The binder, a nanobody, covers one face of a helix and the adjoining loop and strand of a PepSY domain-containing protein from Paenibacillus.

Target: MEKQAKISKEKSNALALEQVKGTVNQTELEDENGAIVYSVEITNNKKEVTEVKVDAVTGKIVKVEKADASDSDSNQAEDTETADE

Starting nanobody: QVQLVESGGGLVQPGGSLRLSCAASGSISMVISSGWYRQAPGKQRELVAHINVVDSTNYADSVKGRFTISRDNAKNTVYLQMNSLKPEDTAVYYCNERYMDYNSRTGTWSLGDDSWGQGTQVTVSS

The two are predicted to dock like this:
């Protein structure tokens, strides 16, 4: 798997963060039916989790999926918050 | 923290060319993307050209085919080649970079702050 990837994990994080604002919790290289993708998990300041799938060869965004959109914590932890300036 | 310094602006006749440079210095984080913006008097700042970490580029319609953004990672420098300049290209040109920050305590990456240059004047006049 890793020998076919052209895009580093760091570049995949960068591409995902341009798409979805927040903190990257986890990035895993996955084989999805023969296609190699990075699955980048991002948590925003509302504690909403989004998964961004980045093609590991081209760097194109393949899929963006929200995992949890509920407002289960309206007072978000400051440690995970990404402030707008 | 990163400082961005633009250079290469000036006065040029219509149809002329200029090459802008944006040199980054300081404590350089991982760059997510770089761009050139411009602001003419009395107008809002607008995107001119953008380049991401895999060298995918995007341009304002008004400059397509005339302007080219490029990057030299070894020199931490971003360029804007401007050809076939028109009076409507007159503006202050700003470079912008967006960064990704690593938190070694948590092992996580997050979107960092933007950096902006102070601007360089481009004037296209006969």
């Amino acid at each position: 798997m890793e020998k076919q990837a052209k895009i580093s994990k760091e570049k995949s994080n960068a591409l995902a963060l341009e798409q979805v604002k927040g903190t990257v919790n986890q990035t895993e290289l996955e084989d999805e039916n023969g296609a190699i993708v990075y699955s980048v998990e991002i948590t925003n300041n509302k504690k909403e989790v989004t998964e961004v799938k980045v093609d590991a060869v081209t760097g194109k965004i393949v899929k963006v999926e929200k995992a949890d959109a509920s407002d289960s914590d309206s007072n978000q932890a400051e440690d995970t918050e990404t402030a707008d300036e | 923290q990163v400082q961005l310094v633009e250079s290469g602006g000036g006065l040029v006749q219509p149809g002329g060319s200029l090459r802008l440079s944006c040199a980054a210095s300081g404590s350089i984080s991982m760059v997510i993307s770089s761009g050139w913006y411009r602001q003419a008097p009395g107008k809002q700042r607008e995107l001119v050209a953008h380049i991401n970490v895999v060298d995918s580029t995007n341009y304002a319609d008004s400059v397509k085919g005339r302007f080219t953004i490029s990057r030299d990672n070894a020199k931490n420098t971003v360029y804007l080649q401007m050809n076939s300049l028109k009076p409507e290209d007159t503006a202050v040109y700003y470079c912008n970079e967006r960064y990704m920050d690593y938190n070694s305590r948590t092992g996580t990456w997050s979107l960092g702050d933007d950096s902006w240059g102070q601007g360089t004047q481009v004037t296209v006049s006969s």

Numbering runs sequentially along each chain, not by an antibody scheme. The nanobody's CDR1 and CDR2 loops meet the target helix from E10 to E18, while CDR3 touches the helix and follows target K21 to V24. All structures and changes in binding here are predictions, not measurements. Each step edits the baseline, the best design so far.

Problem: What does V54Y do in CDR2?

Solution: It is predicted to impair binding severely. Valine rests against target L15, whereas the tyrosine variant has no reliable docked position. The ring may be too bulky here.

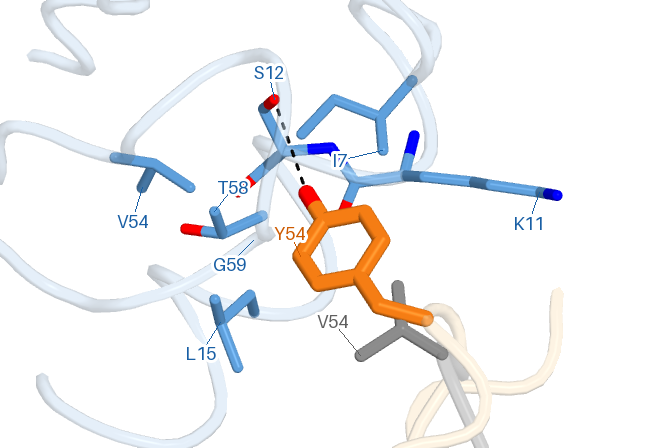
V54Y near target I7, K11 and L15, with the old side chain gray, the new one orange and target residues blue. Throughout, dashed lines are the polar contacts of just the one model drawn; some don't hold up in repeat predictions, and the text doesn't count them.

Problem: How does M30Y fare in CDR1?

Solution: The modelled interface improves, and M30Y joins the baseline. Methionine lies against target E10 and tyrosine only grazes it, so the contacts do not explain the gain.

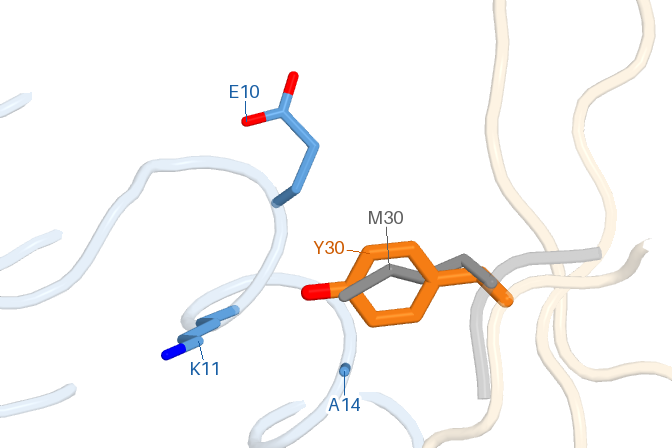
M30Y beside target E10, K11 and A14.

Problem: What happens with I32K, also in CDR1?

Solution: The modelled interface deteriorates sharply. Isoleucine covers target A14 and E18; with lysine, no dependable complex emerges. Although a glutamate is nearby, burying a charge against alanine is probably costly.

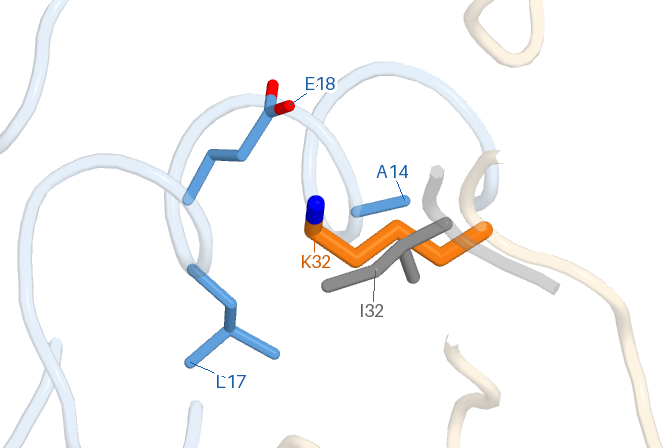
I32K beside target A14, L17 and E18.

Problem: What about Y30S/V53R/S110T, one edit in each CDR?

Solution: The trio is predicted to impair binding. S30 and T110 hydrogen-bond to target E10 and T23 respectively. R53 forms a salt bridge with target E10 but loses valine's contact with L15. The new polar bonds may not repay that lost hydrophobic packing.

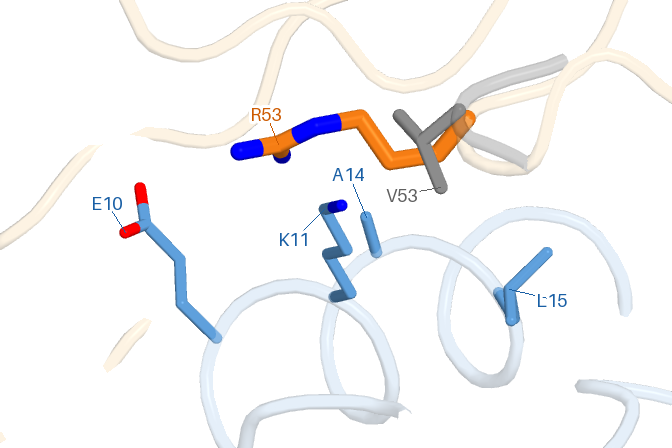
V53R among target E10, K11, A14 and L15.

Problem: How does Y30E/I32V/T108N compare?

Solution: The modelled interface deteriorates. V32 and N108 keep their predecessors' partners, but E30 finds none, perhaps repelled by target E10. Binder L111 gains contact with target L17, while W109 loses its packing against target V24. No edit can be blamed alone.

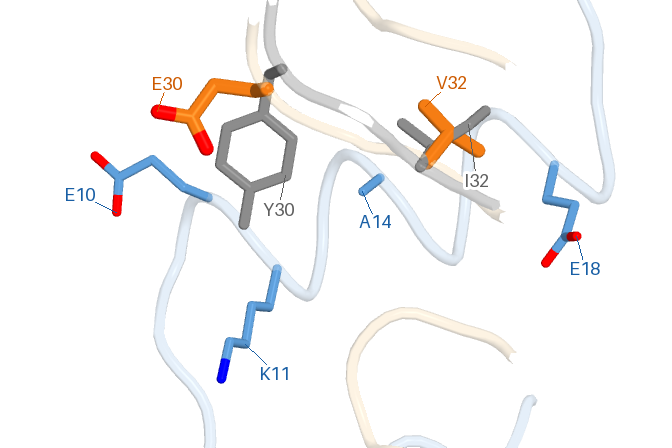
I32V and Y30E with target E10, K11, A14 and E18.

Problem: What does a positive charge do there, with Y30K?

Solution: Predicted binding is about unchanged, so Y30 stays. Lysine lies against target E10 and forms a salt bridge, but exposed ion pairs often gain little because water competes for both charges.

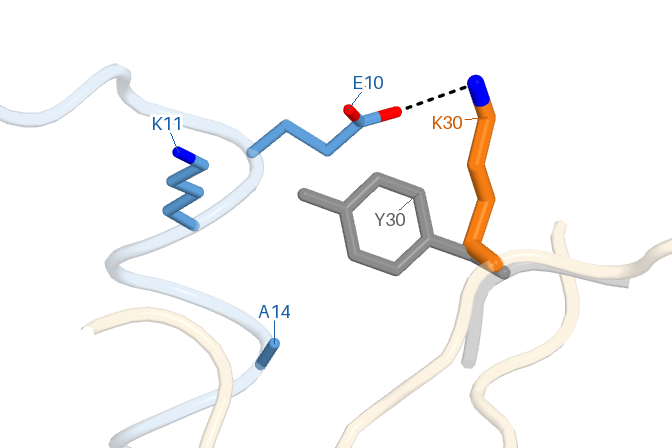
Y30K beside target E10, K11 and A14.

Problem: How does V54Y behave with Y30 in place?

Solution: Again it is predicted to impair binding greatly. Valine's contact with target L15 gives way to an uncertain placement, consistent with limited room.

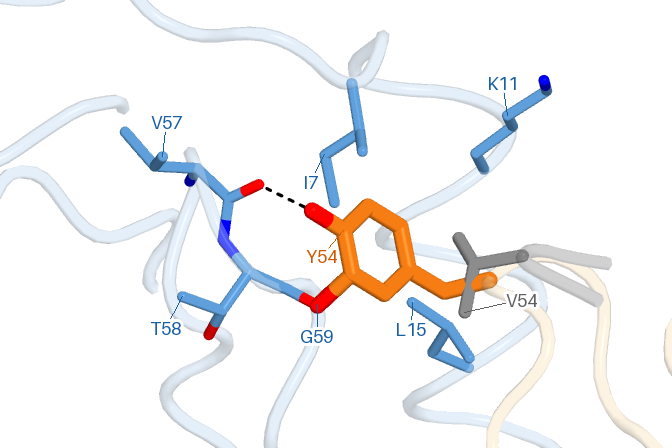
V54Y near target I7, L15 and T58.

Problem: What follows from S33R in CDR1?

Solution: The modelled interface holds about level, and the baseline stands. Arginine leans on target E18, but the hydrogen bonds to it from binder S33 and H50 disappear. Binder I32 shifts from target E18 to L17, and N52 leaves target L15. The new packing may offset these losses.

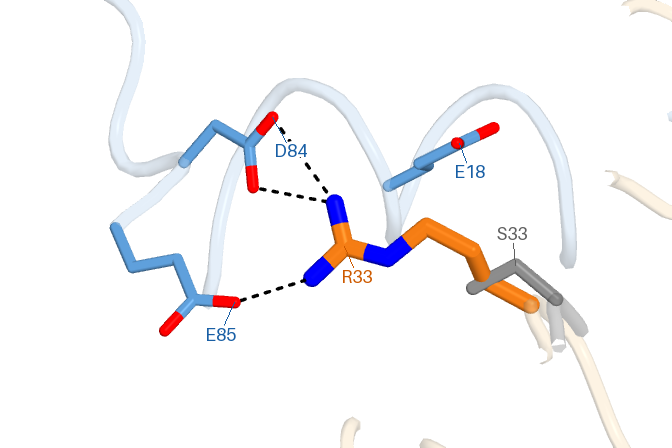
S33R with target E18, D84 and E85.

Problem: What does S33T/H50Q/R98T do around target E18?

Solution: Predicted binding hardly moves, and the edits are not kept. T33 touches target E18 without serine's hydrogen bond, while Q50 and T98 make no lasting contact. Binder N52 now hydrogen-bonds to the glutamate, suggesting that one donor can stand in for others.

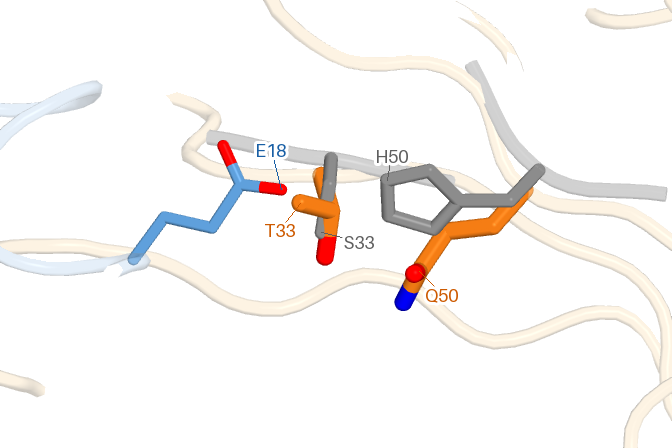
S33T and H50Q around target E18.

Problem: What is the effect of L111T in CDR3?

Solution: It is predicted to improve binding and is carried forward. Threonine keeps leucine's contact with target K21 and its backbone pairing with G22, then adds another hydrogen bond to the G22 backbone. A small hydroxyl side chain plausibly suits this exposed main chain, even though binder W109 loses packing against target V24.

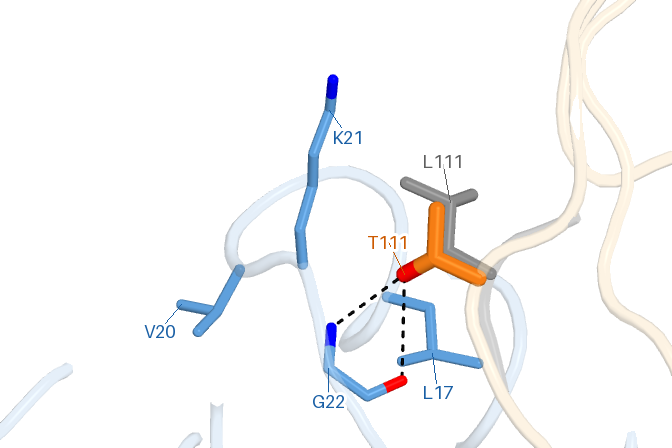
L111T beside target L17, V20, K21 and G22.

Problem: Where does Y30F/I32V/R98K lead?

Solution: The modelled interface improves, and all three edits enter the baseline. F30 reaches target A14 as well as E10, a reasonable match for a nonpolar ring. V32 retains target A14 and E18 but gives up L17, K98 only brushes target E18 where arginine pressed against it, and binder V53 leaves A14. The credit belongs to the set.

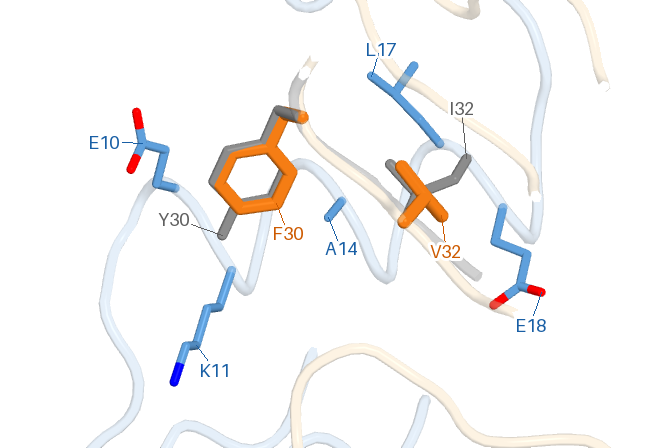
I32V and Y30F with target E10, A14, L17 and E18.

Problem: What comes of V32H/V53Y/S56A?

Solution: The modelled interface deteriorates drastically, leaving no trustworthy arrangement. S56 has no stable contact to lose, but V32 sits on target A14 and E18, and V53 on target K11 and L15. Rings in their place may crowd the helix.

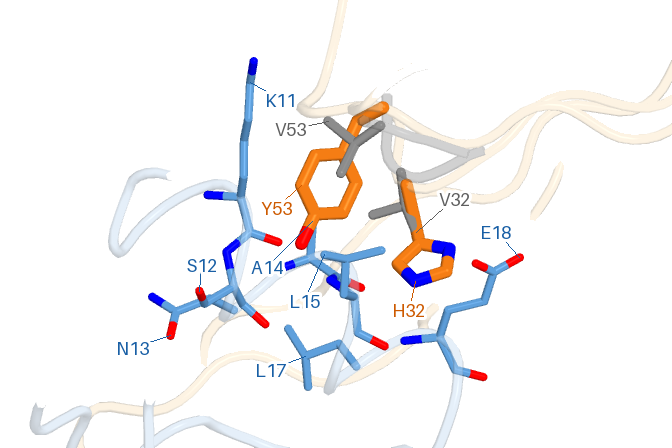
V53Y and V32H laid onto the baseline pose, near target K11, A14, L15 and E18.

Problem: How does S33Y/V54E/S110F perform?

Solution: Together these are predicted to impair binding. E54 keeps target I7 and L15 and adds a salt bridge to K11. However, target E18 loses its hydrogen bonds from binder S33 and H50, gaining one from N52, and F110 cannot make serine's bond to target T23. Those losses may outweigh the ion pair.

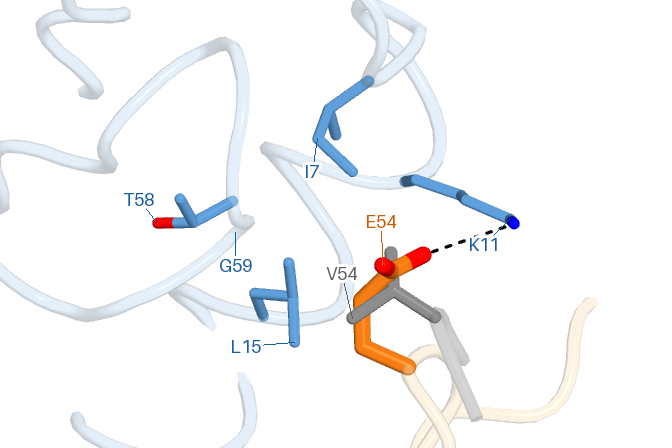
V54E near target I7, K11 and L15.

Problem: What about S33I/W109T/S110P?

Solution: The combination is predicted to impair binding heavily, and the nanobody cannot be placed with confidence. In the baseline, S33 and S110 hydrogen-bond to target E18 and T23, while W109 rests on target E10 and pairs with the V24 backbone. Removing both serine hydroxyls and the large ring while adding a rigid proline may undo this arrangement.

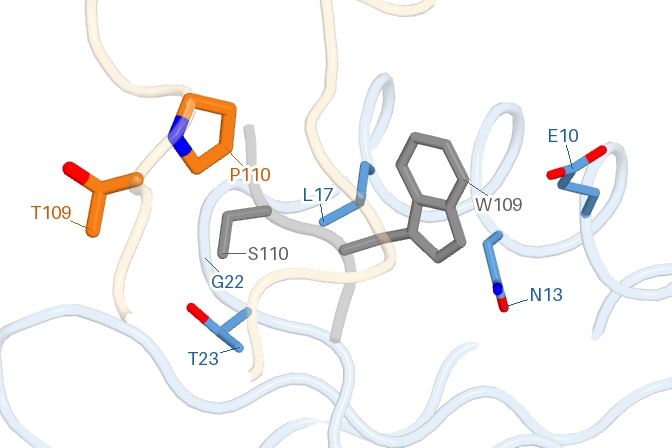
W109T and S110P laid onto the baseline pose, near target E10, N13 and T23.

Problem: What does N52Y/S110K/T111P change?

Solution: The modelled interface deteriorates steeply, with no credible bound structure. N52 ordinarily touches target L15, and S110 and T111 bond to target T23 and G22. Proline has neither a hydroxyl nor a backbone NH, so it could disrupt the pairing, though the other edits may contribute.

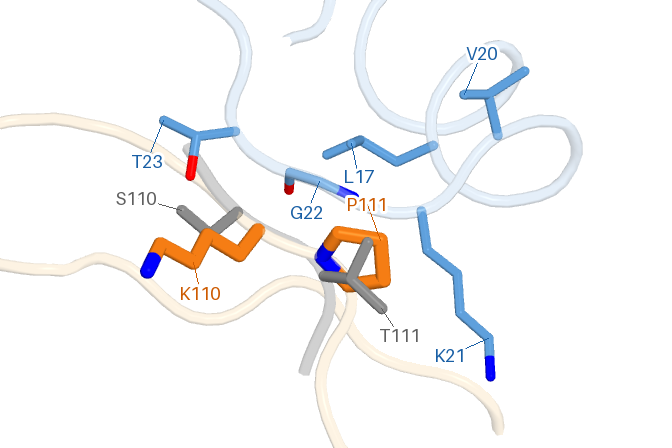
T111P and S110K laid onto the baseline pose, near target K21, G22 and T23.

Problem: How does T108M fare in CDR3?

Solution: Predicted binding stays much the same, and T108 remains. Both side chains rest on target T23, and the longer one finds no additional partner.

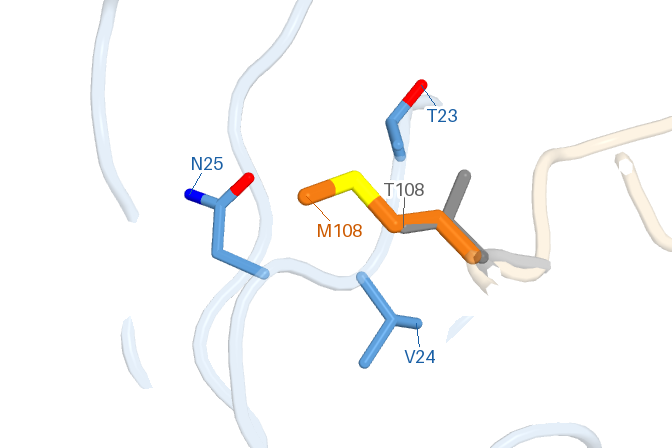
T108M beside target T23, V24 and N25.

The best design carries M30F/I32V/R98K/L111T. Its interface is modelled with confidence, and its predicted binding is far better than that of the starting nanobody.

Final nanobody: QVQLVESGGGLVQPGGSLRLSCAASGSISFVVSSGWYRQAPGKQRELVAHINVVDSTNYADSVKGRFTISRDNAKNTVYLQMNSLKPEDTAVYYCNEKYMDYNSRTGTWSTGDDSWGQGTQVTVSS

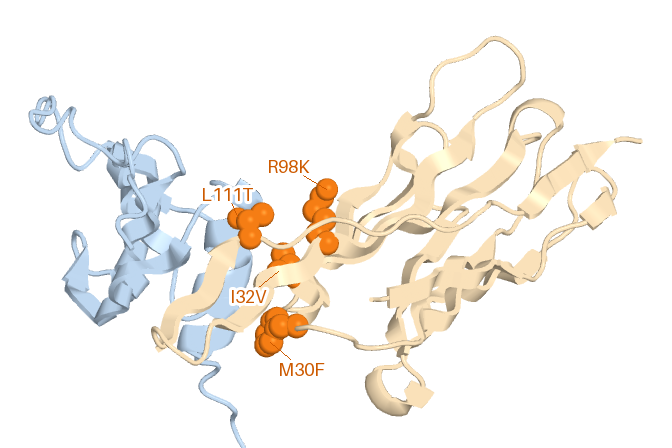
The final complex, with the target pale blue, the binder pale orange and side chains that differ from the start as orange spheres.

Along the helix, the predictions favor compact hydrophobic side chains: binder V32 over target A14 and E18, V53 over K11 and L15, and V54 over I7 and L15. Binder F30 and M100 extend this cover around target E10 and A14. Target E18 takes hydrogen bonds from binder S33 and H50, though some other arrangements do about as well.

Along the loop and strand, they favor intact backbone pairing from binder W109 to target V24 and from T111 to target G22, supported by small hydroxyl side chains at binder positions 110 and 111. They argue against lysine at 32 and tyrosine at 54 and, on the evidence of combined edits only, against rings at 32 and 53 or proline at 110 and 111. Avoid trading packing or hydrogen bonds for salt bridges, since no variant that gains one is predicted to bind better than its baseline.